The target is a bacterial protein annotated as a predicted 4-carboxymuconolactone decarboxylase.

Target sequence: MLFTAFFKEAEVDPKEIAKKTGKTAKLYFSTVKEEEKPYNLWRHFDKELAKDMSLYITGQMYAREKIPHQTRQLVTVAALTVLSKPDELKLHTHAALNVGCTKEEIAEVIFQTSIYGGVPAANTALTVLKEVLEERGEE

Starting antibody Fv, numbered sequentially along each chain: VH: EVQLVESGAEVKKPGSSVKVSCKASGGTFSKFVISWVRQAPGQGLEWMGRIIPSTGSTRYAQKFQGRVTITADESTSTAYMELSSLRSEDTAVYYCARSDELKPENGFDYWGQGTTVTVSS VL: QSALTQPASVSGSLGQSVTISCTGTSSDIGRFLFVSWYQQHPGKAPNLMIYDDDRASGVSNRFSGSKSGNTASLTISGLQAEDEADYYCSSYLGSKGFVFGGGTKLTVL

Structure prediction before any mutation:
Amino acid sequence: MLFTAFFKEAEVDPKEIAKKTGKTAKLYFSTVKEEEKPYNLWRHFDKELAKDMSLYITGQMYAREKIPHQTRQLVTVAALTVLSKPDELKLHTHAALNVGCTKEEIAEVIFQTSIYGGVPAANTALTVLKEVLEERGEE
Amino acid sequence: EVQLVESGAEVKKPGSSVKVSCKASGGTFSKFVISWVRQAPGQGLEWMGRIIPSTGSTRYAQKFQGRVTITADESTSTAYMELSSLRSEDTAVYYCARSDELKPENGFDYWGQGTTVTVSS
Amino acid sequence: QSALTQPASVSGSLGQSVTISCTGTSSDIGRFLFVSWYQQHPGKAPNLMIYDDDRASGVSNRFSGSKSGNTASLTISGLQAEDEADYYCSSYLGSKGFVFGGGTKLTVL
């Protein structure tokens, strides 16, 4: 299902989805440096596509209310740890902290993923967590 | 309409503990985030900590870390705040307040009536 | 933990407008993005007036919030006697929870 068809079927004003997208992005990523945001990287190459991806990812997925933001971001941290994607993990470590997860909860999720993704991936993720905490003054 | 009703006033001696309750009605307690905020006489508001009742996740302000414990009982829709090693400086009105679990950044849209705790010898 | 600075008091005449400021430190610029405002009458619990750029349910459109850089502002137009109260800003700090400003006493002349 394309996100355009979703808007029509969900009886939701596209302007309201754009506002929700903007507020969710602000909540998740306000502490992320602008040069580290994928939105700005995509926008450099195609402004309309960057906007469409933000509406889909942030507005249609992250802003869903079936689970709270805290749960959603801990799941995201777990997935990115196992995939060993430190640049994206850094963004979502900020997002997890911004939505109210504690550093202890984030660390616990990373510890558990070592069973599935191995210790080296967990080491990388803990290094990202430490770096983010230092940037935020939350060590 | 959400309502938060707190337990009655307490008079305590230095070194003791106090436990204040906050019963919620008119909403879905599992969707709340319950914070405790205190106000000493003639002073401003001070955030102490919060609990997410659905998960039991807690966070405490650094000033109160080690002295405050916040718990919740979903079966009774009640949150509790216990402050230990009381001193005269802990004399204050203690409010419970809720924010929406889905929108915690929107602040506290419902407040209890406040519980006066007086610490004196 | 960031400190939020408010003036201790402001005053205004009936029917006029006043603005109450709330300033965070530069080290907390990113966290300062979600500011809420509360009104507190003597002996009563605080009441949410503004969260981010929205009014809370039932709040008069005489109340509005704005922010620029590290400063958030609450503007009250058409001052009425019942607006005389203490006003607090707060900032959501994510994993660190919340912080309140020191409060501003509004006197209506």

Every structure and outcome here is a computed prediction, untested by experiment.

## Mutant 1

We begin with R to N at heavy position 50 and D to W at light position 52. The mutant ranks far worse. Heavy R50 normally hydrogen-bonds to the target's G100 backbone, and light D52 forms salt bridges with target K23 and K26. With both replaced, no reliable binding arrangement emerges, so the starting design remains our baseline.

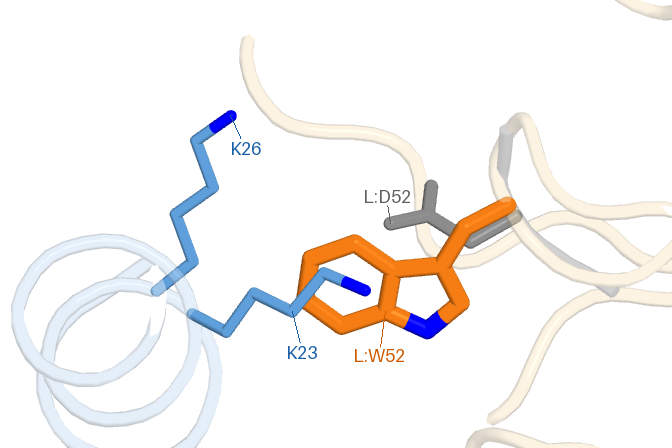
Light D to W at position 52 beside target K23 and K26, with the old side chain gray, the new orange and the target residues blue. Here and below, any dashes link polar atoms that lie close in one sampled model; the discussion ignores those that don't recur across predictions.

## Mutant 2

Next come K to R at heavy position 103 and L to P at light position 33. This pair ranks better and becomes the baseline. The proline gives up a backbone hydrogen bond to target K26 but rests against K26 and S30, perhaps stiffening its loop. The arginine only grazes the target, while neighbouring heavy L102 gains a backbone hydrogen bond to target H69. Either mutation could be responsible.

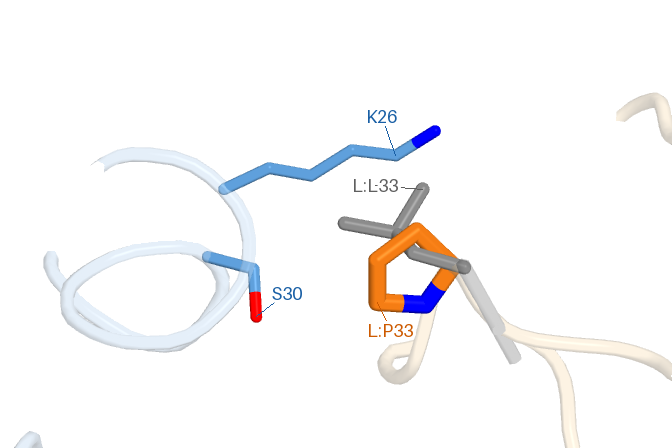
Light L to P at position 33, with target K26 and S30.

## Mutant 3

In the light chain, take R to Q at position 31 and Y to F at position 92. The modelled interaction gets stronger, and we keep both. Light R31 lies against target R136, so glutamine may relieve charge repulsion; its backbone bonds to target S30 instead. The phenylalanine loses tyrosine's hydrogen bond to the target's N98 backbone, apparently an affordable loss.

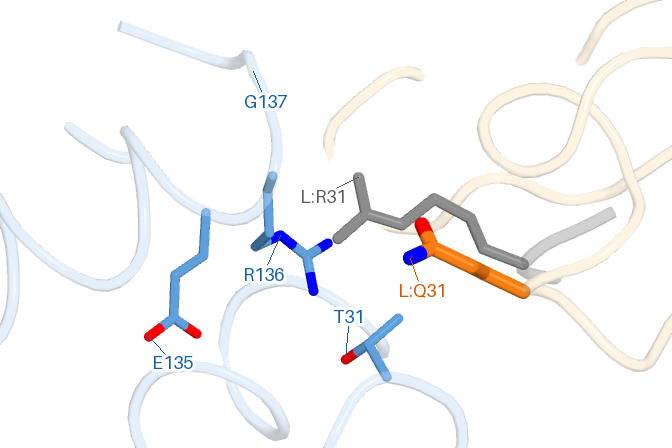
Light R to Q at position 31, with target T31, E135 and R136.

## Mutant 4

Now consider P to I at heavy position 104 and D to E at light position 54. Together they are predicted to stabilize the complex, giving a new baseline. The contacts hardly explain why: the isoleucine only brushes target Q70 and V99, and the glutamate keeps aspartate's salt bridges to target K19 and K23.

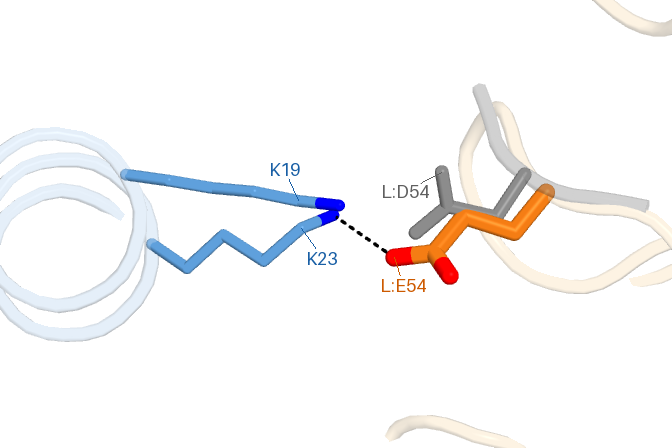
Light D to E at position 54, with target K19 and K23.

## Mutant 5

Here we have I to P at heavy position 104 and Q to A at light position 31. They come out far behind in the prediction, and the baseline stands. Both positions keep their contacts, although light P33 slips off target S30. That seems too little to explain so large a drop.

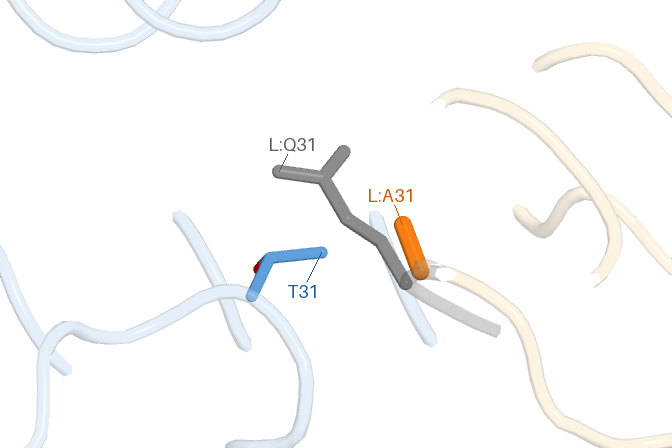
Light Q to A at position 31, with target T31.

## Mutant 6

The light chain takes P to L at position 33 and S to N at position 95. This ranks worse, so neither stays. The leucine restores the backbone bond to target K26, and the asparagine adds a hydrogen bond to target R136. However, light Q31 and F32 lose their hold on target S30 and T31, which may outweigh those gains.

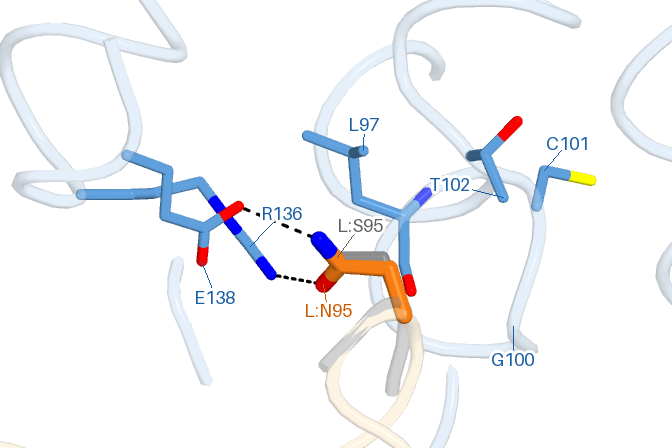
Light S to N at position 95, with target L97, R136 and E138.

## Mutant 7

What about G to P at light position 94, with S to N at light position 95? The pair is predicted to destabilize the complex greatly and is dropped. In the baseline, light S95 bonds backbone to backbone with target L97; here, no convincing placement appears. Since the asparagine keeps that bond in mutant 6, I suspect the proline distorts the loop.

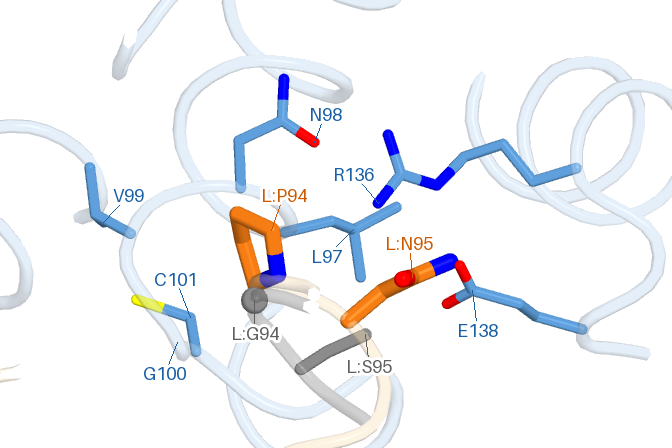
Light G to P at position 94 and S to N at position 95, overlaid on the baseline pose near target L97, N98 and E138.

## Mutant 8

In the heavy chain, we try R to K at position 103 and I to P at position 104. The modelled interaction gets weaker, leaving the baseline unchanged. The lysine trades arginine's hydrogen bond to target H69 for a salt bridge with target E65. Proline's contacts resemble isoleucine's, yet mutants 4, 5 and 8 all lean toward isoleucine, though none isolates it.

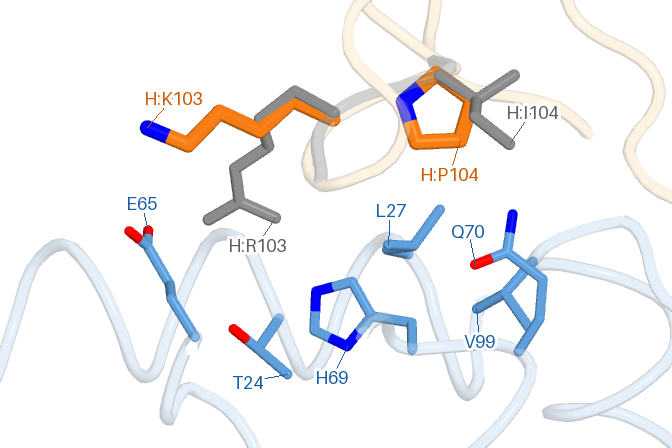
Heavy R to K at position 103 and I to P at position 104, with target E65, H69, Q70 and V99.

## Mutant 9

Nearby come E to W at heavy position 101 and L to K at heavy position 102. The mutant ranks worse and is set aside. Both new residues touch more of the target around E65 and P68, but the lysine approaches target R72, and heavy R103 loses its bond to target H69. Repulsion may cancel the benefit of added contact.

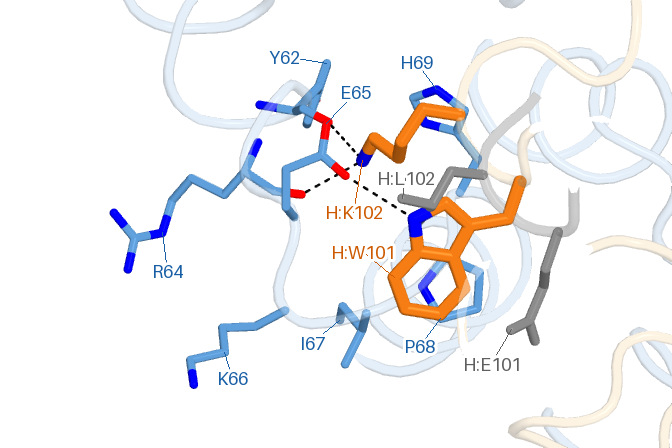
Heavy E to W at position 101 and L to K at position 102, with target E65, P68 and H69.

## Mutant 10

Now take D to E at light position 52 and G to P at light position 94. The prediction puts this far behind the baseline, which we keep. No dependable arrangement emerges, echoing mutant 7 and again implicating proline. The longer acid might also fit target K23 and K26 poorly.

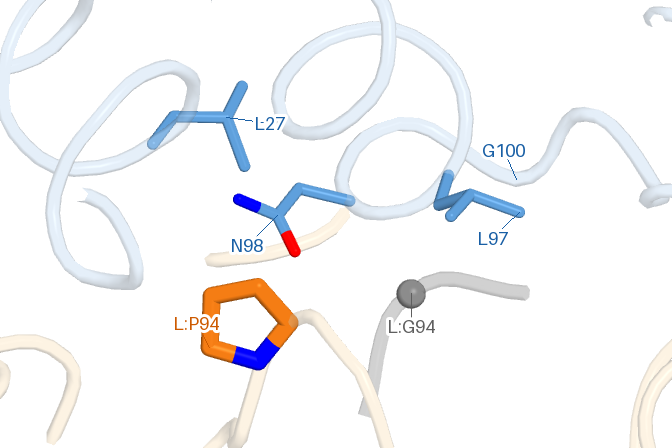
Light G to P at position 94, with target L27, L97, N98 and G100.

## Mutant 11

We pair P to T at light position 33 with E to L at light position 54. These are predicted to destabilize the complex, and neither is kept. Threonine still rests on target K26 and S30, but leucine cannot form salt bridges with target K19 and K23. Light D53 also loses its bridge, so lost charge pairing is a plausible cause.

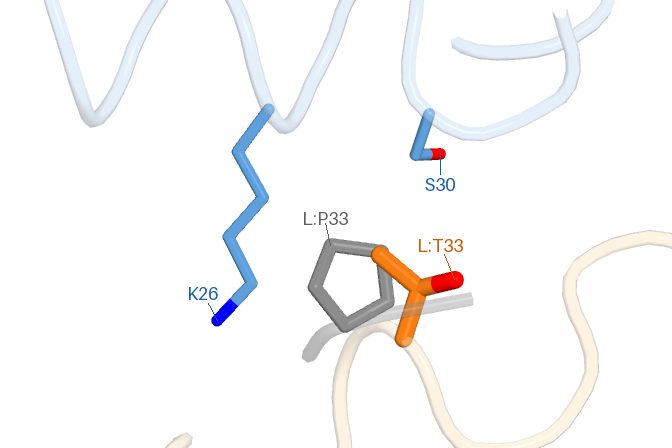
Light P to T at position 33, with target K26 and S30.

## Mutant 12

With D to N at light position 52 and K to E at light position 96, the modelled interaction gets much weaker. The baseline holds. The asparagine loses the salt bridges to target K23 and K26, while the glutamate puts negative charge beside target E138. Both probably hurt.

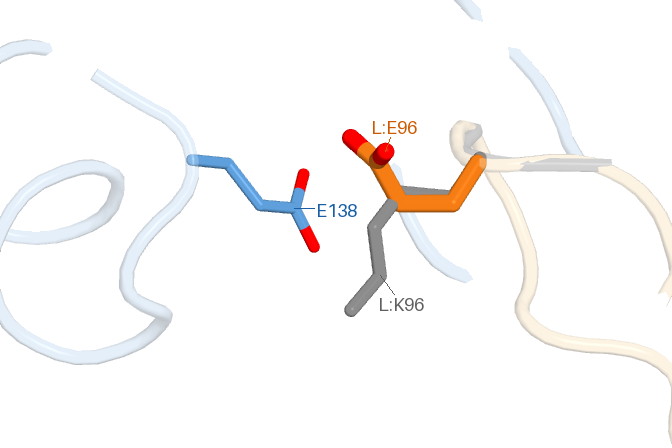
Light K to E at position 96, with target E138.

## Mutant 13

Consider Q to H at light position 31 and E to N at light position 54. This ranks worse, and we discard it. The backbone bond to target S30 disappears, as do position 54's salt bridges to target K19 and K23. As in mutant 11, a neutral residue seems a poor partner for those lysines.

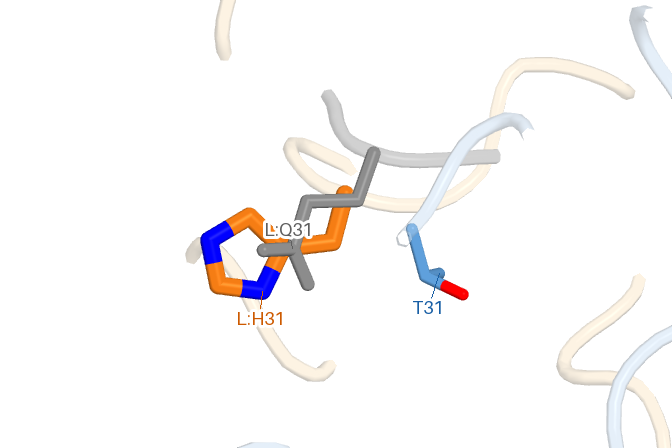
Light Q to H at position 31, with target T31.

## Mutant 14

Here are L to I at heavy position 102 and F to D at light position 92. They rank far worse and are not kept. In the baseline, the leucine lies against target E65 and P68, and the phenylalanine against target V99. Burying a charge by that valine could be costly, but the mutant offers no trustworthy complex to inspect.

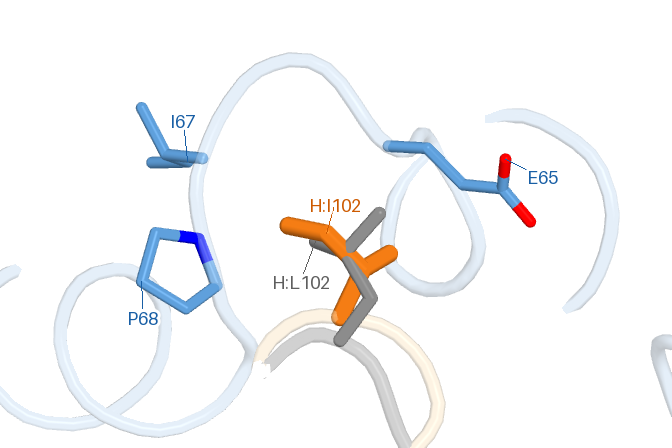
Heavy L to I at position 102, with target E65, I67 and P68.

## What the predictions favor

The best design is mutant 4, which ranks far better than the start. It carries heavy R103 and I104, and light Q31, P33, E54 and F92.

Final sequence: VH: EVQLVESGAEVKKPGSSVKVSCKASGGTFSKFVISWVRQAPGQGLEWMGRIIPSTGSTRYAQKFQGRVTITADESTSTAYMELSSLRSEDTAVYYCARSDELRIENGFDYWGQGTTVTVSS VL: QSALTQPASVSGSLGQSVTISCTGTSSDIGQFPFVSWYQQHPGKAPNLMIYDDERASGVSNRFSGSKSGNTASLTISGLQAEDEADYYCSSFLGSKGFVFGGGTKLTVL

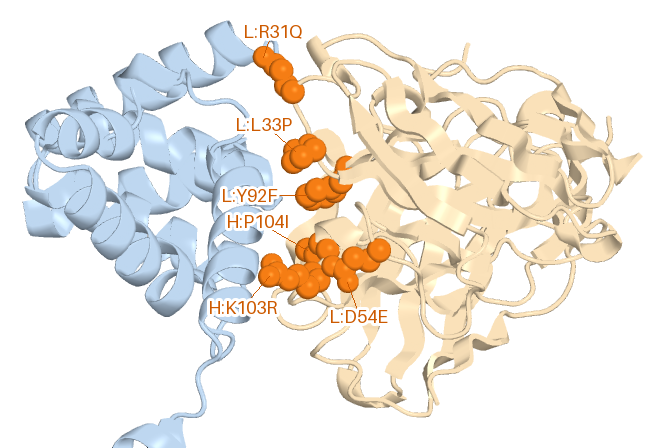
The final complex, with the target pale blue, the binder pale orange and the changed side chains as orange spheres.

So what does this target want? The predictions favor acids at light positions 52 to 54, facing target K19, K23 and K26, with aspartate at 52. They favor light Q31 and P33 near target S30, aromatic light F92 against target V99, and flexible light G94 beside the hydrogen-bonding S95. In the heavy chain, the preferred design keeps R50 bonded to target G100, hydrophobic L102 against target P68, R103 reaching target H69, and isoleucine at 104.

Because the mutations come in pairs, these individual preferences are inferences. The predictions argue against neutralizing the acidic patch, putting proline at light 94, charging the hydrophobic contacts, or placing like charges beside target R72, R136 or E138.